The target was a bacterial RNA 2',3'-cyclic phosphodiesterase.

Target sequence: MRLFIALPLSDDVEQFLGGIILDLKQKRGRVKWVASKNIHLTMKFLGETDENKVEAIIESIKSVAAKHKSVECTIDRIGGFPNLRRPRVIWAGIEKKEDNINRLEAIASDIEEEMTPLGFEKESRKFKSHLTLGRVKDNRNLYELTKYLENYRLEPKEILFDKIVLFKSTLTPHGPIYRRLCEAELGGFVFE

Starting minibinder sequence: MKRRFVSTILPDGMPMDLYLIEHTEGLYIYDLDADEEFPAKIDSNGRLWRWDADHAEWVYIKDL

Predicted structure:
């Protein structure tokens, strides 16, 4: 089964980002926009995983979640990779206050440490605090959208990351379908 | 599970960092920048391709 670990968004944040996507959809361009219910902050991609590892992964996620408080953040910008003039990916960014980013990085680091004994290689790239909104399919007729994005002023949105989720991904012709295999609340207590 | 990190520039000049991943049902790519997964193949000339489901075609990535 194909797995990843992520921090999900609350319904109101999904609705907020969904509204931004609807606005951006009015511009020309071949972009595959993410369904708002599928927007999340990726912590670790696990990939193709033997079903017999799932229980151990769930136990590790619960252990990590118990050690970390929920994280209050702000979505404050729209960005693009490699840049907004010629993006391949369009994303929403989390405000770069070191305290919030350090807390998210600490969660990601603990997930990496817990997954290593289970046979998952550590991530080679540094943690990214962005929420994917859309994937550019080609650069035809993209200028209207990229011009709009250059001047985009996002009203800051306060958000709370309060759980770690193990997702199963199934690829379909209409995009991925995600199923939550485990939800672990951040800031929980471990009872012995 | 073995995965291979690949960093490349696509033919259109766009950068792409990916994991190339083998599993029992075949080869696939995880796109680290887009958080997106594709079926993949390596042809007889050692070229890496990804499946584009929207256009039902193989898209060239890189010579391996």
């Amino acid at each position: 089964m194909r797995l990843f670990i992520a921090l999900p968004l609350s319904d109101d944040v999904e609705q907020f980002l969904g509204g931004i996507i609807l606005d951006l959809k009015q511009k020309r361009g071949r972009v595959k926009w993410v369904a708002s219910k599928n927007i999340h902050l990726t912590m670790k991609f696990l990939g193709e995983t033997d079903e017999n590892k799932v229980e151990a992964i769930i136990e590790s996620i619960k252990s990590v979640a118990a050690k970390h408080k929920s994280v209050e953040c702000t979505i404050d910008r729209i960005g693009g990779f490699p840049n907004l003039r010629r993006p391949r990916v369009i994303w929403a960014g989390i405000e770069k206050k070191e305290d919030n980013i350090n807390r998210l990085e600490a969660i990601a680091s603990d997930i990496e440490e817990e997954m290593t004994p289970l046979g998952f290689e550590k991530e080679s790239r540094k943690f990214k605090s962005h929420l994917t909104l859309g994937r550019v399919k080609d650069n035809r007729n993209l200028y209207e959208l990229t011009k709009y994005l250059e001047n985009y002023r996002l009203e800051p949105k306060e958000i709370l990351f309060d759980k770690i989720v193990l997702f199963k991904s199934t690829l379909t012709p209409h995009g991925p379908i995600y199923r939550r295999l485990c939800e672990a609340e951040l800031g929980g207590f471990v009872f012995e | 599970m073995k995965r291979r990190f690949v960093s490349t520039i696509l033919p259109d000049g766009m950068p792409m960092d990916l994991y190339l991943i083998e599993h029992t049902e075949g080869l696939y790519i995880y796109d680290l920048d887009a958080d997106e997964e594709f079926p993949a193949k390596i042809d007889s000339n050692g070229r890496l391709w990804r499946w584009d489901a929207d256009h039902a075609e193989w898209v060239y990535i890189k010579d391996l």

All structures and changes in binding described here were predicted by computation rather than measured.

The first variant, His23Ser in a binder loop, scored far above the starting design. Histidine had only rested against the target's Glu48, whereas serine kept that contact and added a hydrogen bond. The neighbouring binder residue, Thr24, also bonded to Glu48, and the binder's Tyr19 shifted its packing from the target's Glu123 to Phe45. A smaller side chain may have let the loop settle more comfortably against the target strand. This variant became the parent sequence.

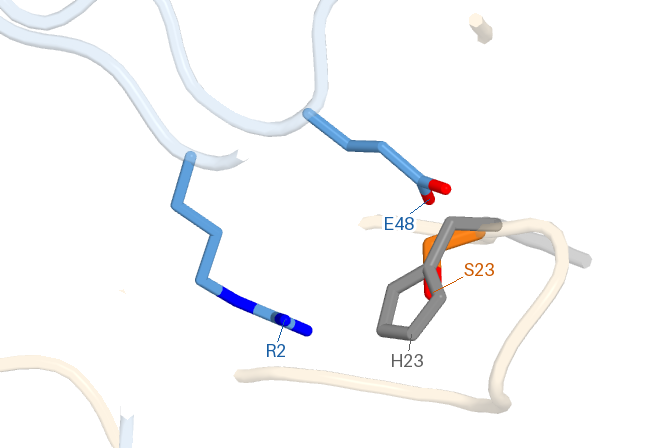
His23Ser beside the target's Arg2 and Glu48, with the old side chain in gray, the new one in orange and target residues in blue. Only one of the repeated predictions is pictured each time, with dashes for its possible hydrogen bonds; some don't hold up in repeat predictions, and the text doesn't count them.

Glu36Lys, in the binder's fourth strand, scored below the parent sequence. Glutamate had formed a salt bridge with the target's Arg135. Lysine still lay against that arginine but brought two positive charges together, and their repulsion was a likely source of the penalty. Hydrogen bonds from the binder's Ser23 and Thr24 to the target's Glu48 were also lost. The mutation was dropped.

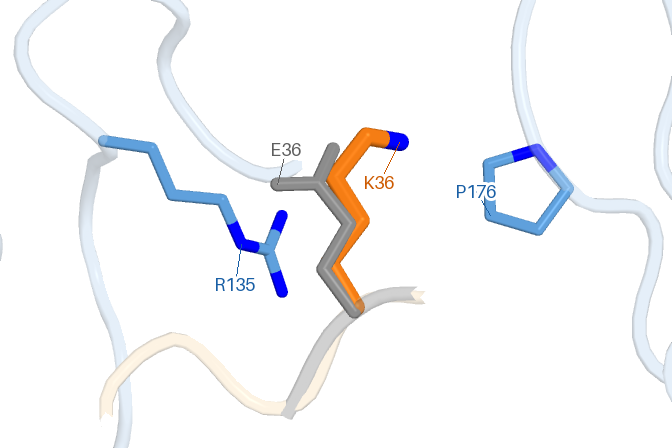
Glu36Lys with the target's Arg135 and Pro176.

One position earlier in that strand, Asp35His scored about level with the parent sequence. Aspartate's salt bridge to the target's Lys128 gave way to histidine packing against the target's Thr42, while the backbone hydrogen bond to its Arg135 remained. One contact apparently made up for the other, and the parent sequence stayed as it was.

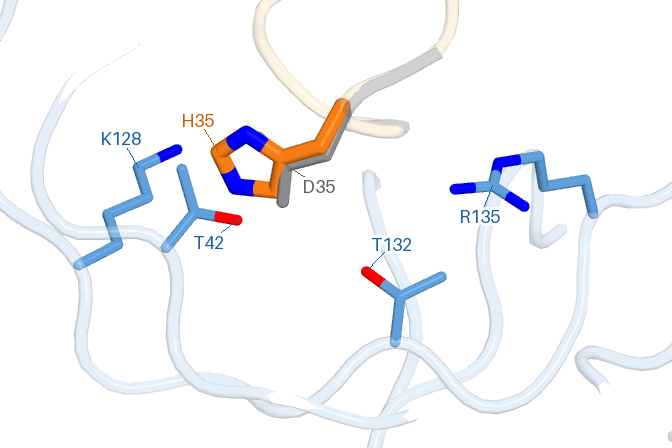
Asp35His among the target's Thr42, Lys128, Thr132 and Arg135.

Glu36Trp also scored much like the parent sequence and was not kept. Tryptophan gave up the salt bridge to the target's Arg135 but lay against both that residue and Pro176, and the binder's Asp35 and Glu37 gained hydrogen bonds to the target. An aromatic ring can sit favorably beside an arginine. Taken with the lysine variant, this suggested that position 36 could do without a negative charge but was less tolerant of a positive one.

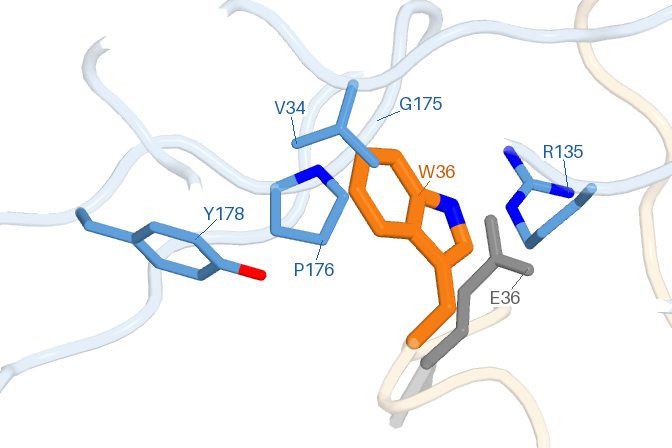
Glu36Trp near the target's Val34, Arg135, Pro176 and Tyr178.

With Asp33Tyr, in the loop between the binder's third and fourth strands, the design scored far below the parent sequence. Aspartate had made salt bridges to the target's Arg88 and Arg125, touched its Phe81 and bonded through the backbone to its Lys128. Tyrosine merely leaned on Arg88, and the binder's Phe5 and Asp17 lost their packing against Arg125. A compact carboxylate seemed to suit the space between these arginines much better than a bulky neutral ring.

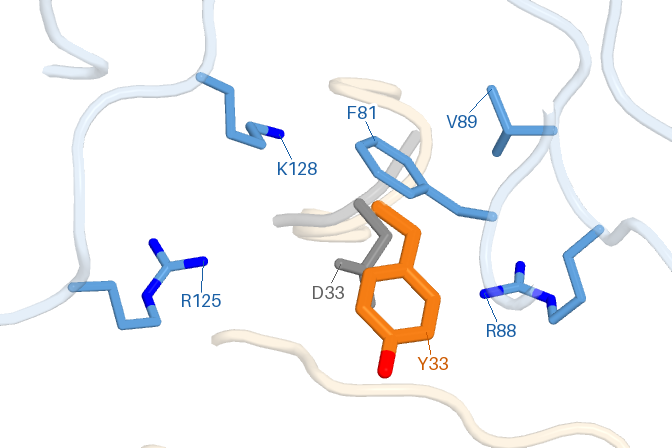
Asp33Tyr with the target's Phe81, Arg88, Arg125 and Lys128.

The pair Asp33Tyr/Asp35His likewise scored far below the parent sequence. Here tyrosine touched the target's Phe81 and histidine its Thr42, but the salt bridges of both aspartates were gone. Since Asp35His alone had made little difference and Asp33Tyr alone had been very costly, the tyrosine probably accounted for the drop. Neither variant with Tyr33 was carried forward.

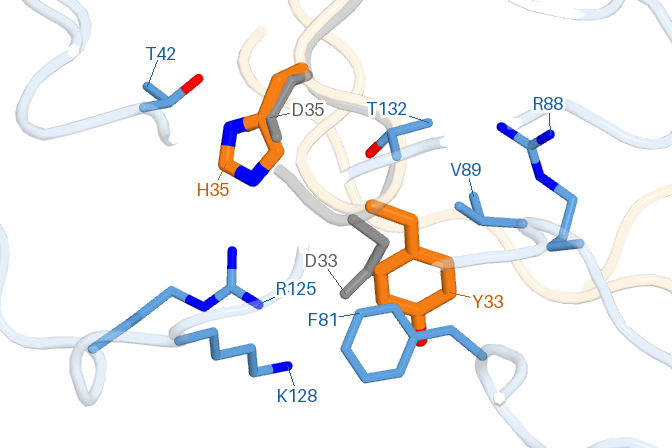
Asp33Tyr/Asp35His amid the target's Thr42, Phe81, Arg88, Arg125 and Lys128.

Thr24Glu/Asp35His scored on a par with the parent sequence and did not replace it. Threonine had hydrogen-bonded to the target's Glu48, whereas glutamate found no lasting partner, and the binder's Ser23 lost its bond to Glu48 too. Histidine again met the target's Thr42. These loop hydrogen bonds therefore looked dispensable, which cautioned against treating them as the whole explanation for the gain from His23Ser.

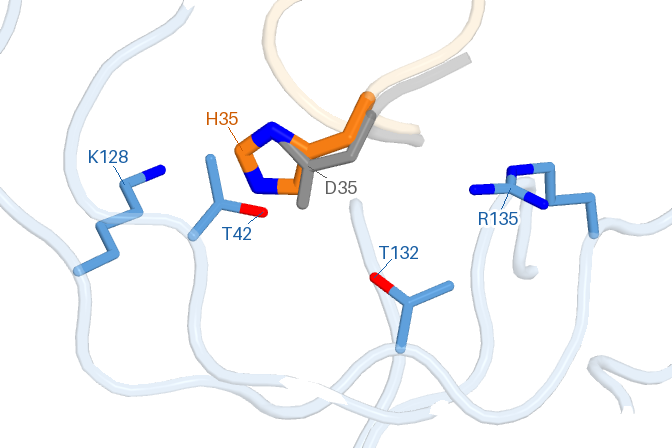
The Asp35His mutation of this pair, with the target's Thr42, Lys128, Thr132 and Arg135.

Leu32Arg, in a binder loop, scored far below the parent sequence and was discarded. Leucine had lain against the target's Arg125, with backbone hydrogen bonds to that residue and to Lys128. Arginine gained a salt bridge to the target's Glu123, but it lost those bonds and put its charge beside Arg125. The binder's Arg3 also lost its salt bridge to the target's Glu121. The new ion pair apparently could not pay for the repulsion and disruption around it.

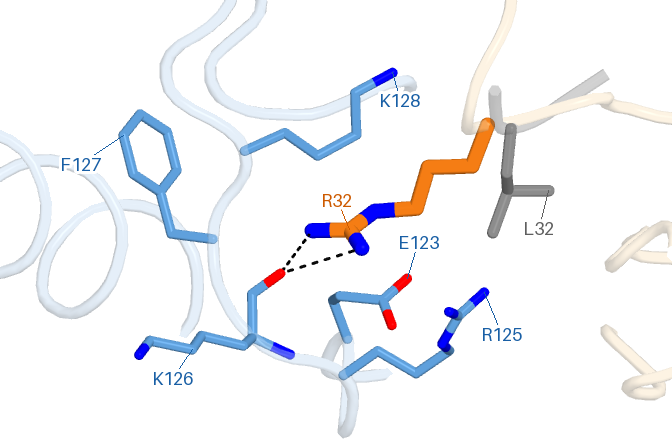
Leu32Arg alongside the target's Glu123, Arg125, Lys126, Phe127 and Lys128.

The variant Met16Gln/Glu36Tyr scored far below the parent sequence as well. In the binder's second strand, glutamine touched the target's Arg88 as methionine had. Tyrosine traded the salt bridge with the target's Arg135 for packing against Arg135 and Pro176, and the binder's Arg3 lost contacts with the target's Glu121. The earlier tolerance of tryptophan at position 36 cast some suspicion on the loss of the hydrophobic methionine, but neither mutation was tested alone. Both were dropped.

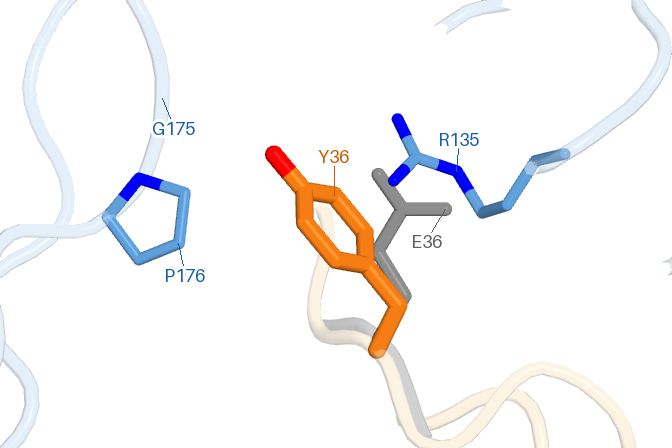
The Glu36Tyr mutation of this pair, with the target's Arg135, Gly175 and Pro176.

Tyr28Gln/Asp35His scored above the parent sequence. In the binder's third strand, tyrosine had rested against the target's Arg2 and Leu171, while glutamine only grazed Arg2. Histidine made its familiar exchange of the target's Lys128 for Thr42. Because Asp35His alone had been neutral, the gain seemed to depend on Tyr28Gln, by itself or together with the histidine, although the contacts did not show why. Both mutations entered the parent sequence.

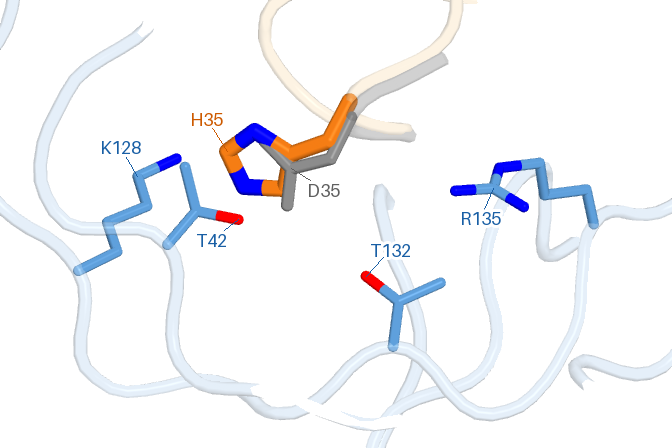
The Asp35His mutation of Tyr28Gln/Asp35His, near the target's Thr42, Lys128, Thr132 and Arg135.

His55Asp, in a loop toward the binder's C-terminus, scored above this updated parent sequence. Histidine had scarcely reached the target's Asp138 and Arg140, whereas aspartate formed salt bridges with the target's Arg30 and Lys137. Placing an acid at a nearly idle position facing basic residues plausibly explained the gain, which came even though the binder's Ala34 and His35 lost their backbone hydrogen bonds to the target's Arg135. The mutation was carried forward.

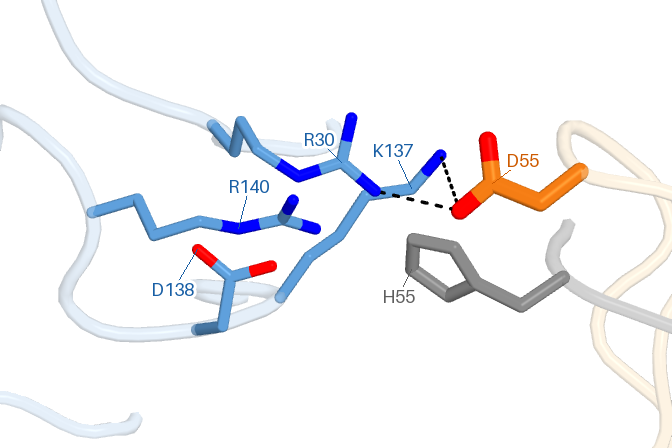
His55Asp with the target's Arg30, Lys137, Asp138 and Arg140.

Phe5Tyr/Tyr30Thr scored far below the new parent sequence and was set aside. Each position kept its target partners: Ser124 and Arg125 for residue 5 in the binder's first strand, and Phe45 for residue 30 in its third. However, the binder's Ile21 no longer met Phe45, and its Thr24 lost contacts with the target's Glu48. Threonine may have covered Phe45 less well than an aromatic ring, or the added hydroxyl at position 5 may have fitted poorly; the two effects could not be separated.

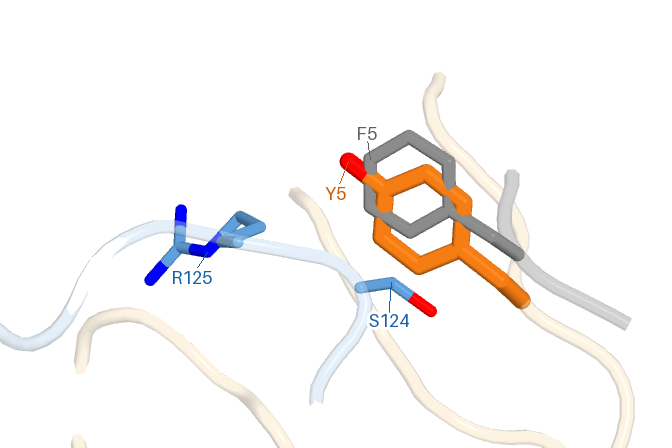
The Phe5Tyr mutation of this pair, beside the target's Ser124 and Arg125.

With Asp31Glu/Asp33Gln, the design scored far below the parent sequence. The binder's Asp31, in the third strand, had formed a salt bridge with the target's Arg88, and its Asp33 had paired with both Arg88 and Arg125. The variant could not be placed reliably on the target, so its contacts were unknown. Lengthening one acid and neutralizing the other may have spoiled a closely fitted set of charges.

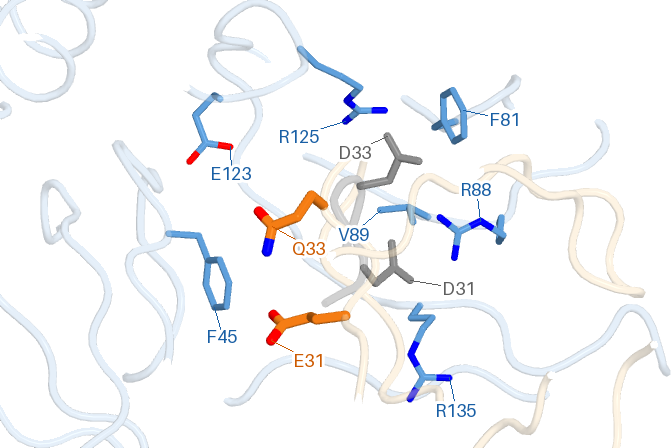
Asp31Glu/Asp33Gln laid onto the parent's pose, with the target's Phe81, Arg88, Arg125 and Arg135 among the residues drawn.

The single mutation Asp31Gln also scored far below the parent sequence. Glutamine lacked the charge that had paired aspartate with the target's Arg88, and again no trustworthy binding arrangement emerged. Because the binder's Asp33 was untouched, this variant indicated that Asp31 mattered in its own right, probably through that salt bridge.

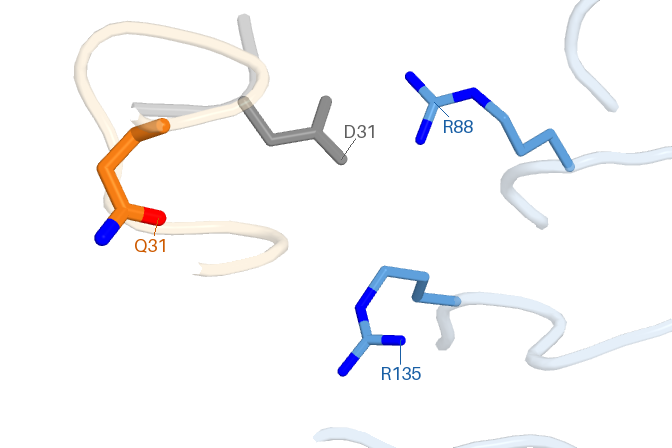
Asp31Gln superimposed on the parent's pose, beside the target's Arg88 and Arg135.

Pro15Met/Asp31Trp scored far below the parent sequence too. Proline, in the binder's second strand, had nestled against the target's Phe81 and Pro82, with a backbone hydrogen bond to its Arg88. The variant put a flexible chain in place of that rigid ring and a large aromatic group in place of the acid facing Arg88. Its position on the target was too uncertain to interpret, and the effect of Pro15Met could not be told apart from the loss of Asp31.

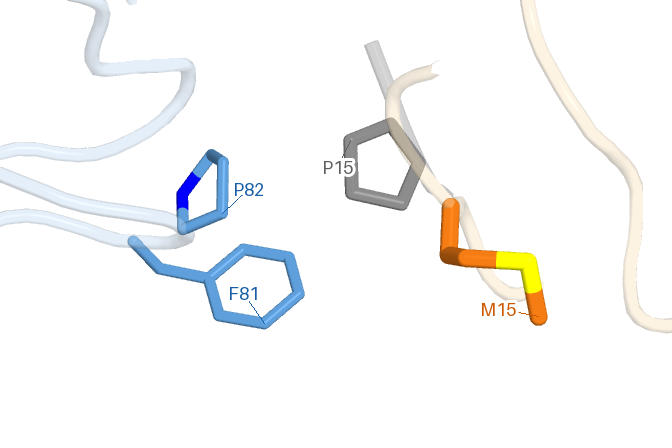
The Pro15Met mutation of this pair, overlaid on the parent's pose with the target's Phe81 and Pro82.

The variant Asp31Asn/Asp33Arg scored far below the parent sequence. Asparagine, close to aspartate in size but uncharged, held no stable contact with the target. Arginine reached the target's Phe81, Lys128 and the backbone of Lys126, but the salt bridges from both positions to the target's Arg88, and from position 33 to its Arg125, were gone. The result was consistent with a need for negative charge here, though it did not apportion the loss between the mutations.

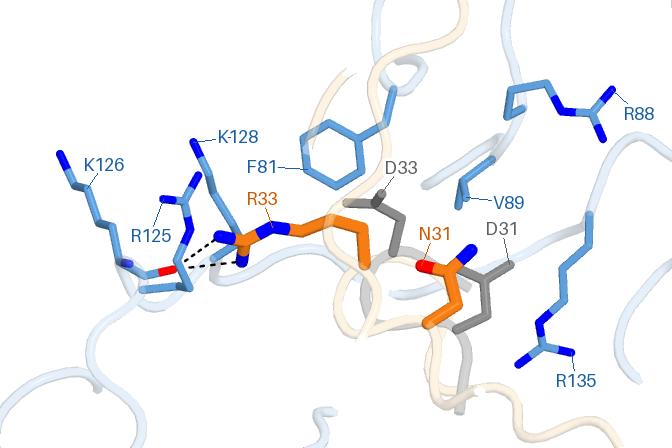
Asp31Asn/Asp33Arg among the target's Phe81, Arg88, Arg125, Lys126 and Lys128.

Thr24His/Asp33Phe scored far below the parent sequence, which again stayed unchanged. Histidine lost threonine's contacts with the target's Glu48. Phenylalanine lay against the target's Phe81, Pro82 and Arg88 but could not replace aspartate's salt bridges. Position 24 had tolerated glutamate earlier, while tyrosine at position 33 had been costly, so Asp33Phe was the likelier cause.

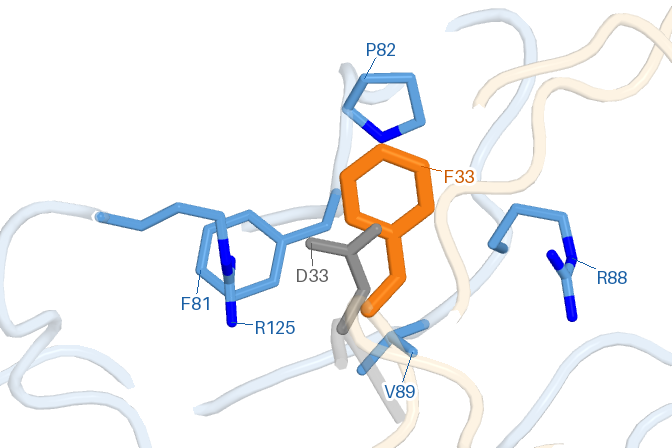
The Asp33Phe mutation of this pair, with the target's Phe81, Pro82, Arg88 and Arg125.

The best design overall carried His23Ser/Tyr28Gln/Asp35His/His55Asp. It scored far above the starting design, and its interface was predicted with confidence.

Final sequence: MKRRFVSTILPDGMPMDLYLIESTEGLQIYDLDAHEEFPAKIDSNGRLWRWDADDAEWVYIKDL

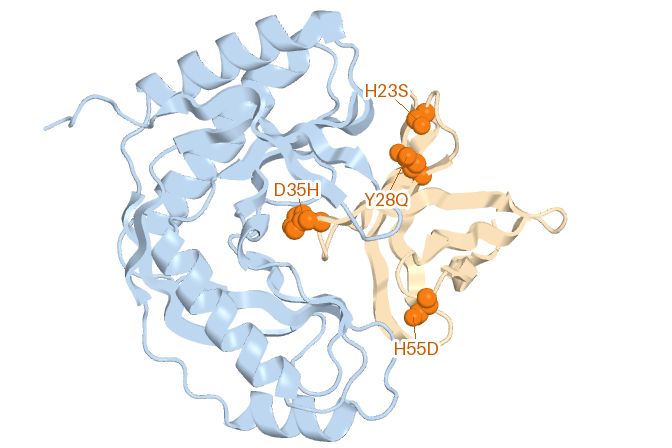
The final complex, with the target in pale blue, the binder in pale orange and the side chains of His23Ser/Tyr28Gln/Asp35His/His55Asp as orange spheres.

Above all, the predictions favored a binder that met this target's basic residues with well-placed acids. The binder's Asp31 and Asp33 paired with the target's Arg88, Asp33 also with its Arg125, and every variant that altered either aspartate scored far below its parent sequence. Aspartate was also preferred at binder position 55, facing the target's Arg30 and Lys137. The binder's Asp17, Glu37, Asp52 and Asp54 supplied further modelled salt bridges, although they were never varied.

Around these charges, the favored design kept hydrophobic and aromatic side chains: the binder's Phe5 and Leu32 against the target's Arg125, Tyr30 against its Phe45, Pro15 against its Phe81 and Pro82, and Met16 against its Arg88. Of these, only Leu32 was changed alone. The predictions also preferred a small serine to histidine at binder position 23, beside the target's Glu48, and glutamine to tyrosine at position 28, at least alongside the binder's His35. Binder positions 24, 35 and 36 were more forgiving, accepting glutamate, histidine and tryptophan respectively.

The predictions disfavored positive charge at binder positions 32 and 36, next to the target's Arg125 and Arg135, and any exchange of the short acids at 31 and 33 for the amides, aromatic rings or arginine that were tried. Added packing did not make up for losing those salt bridges in any of the modelled variants.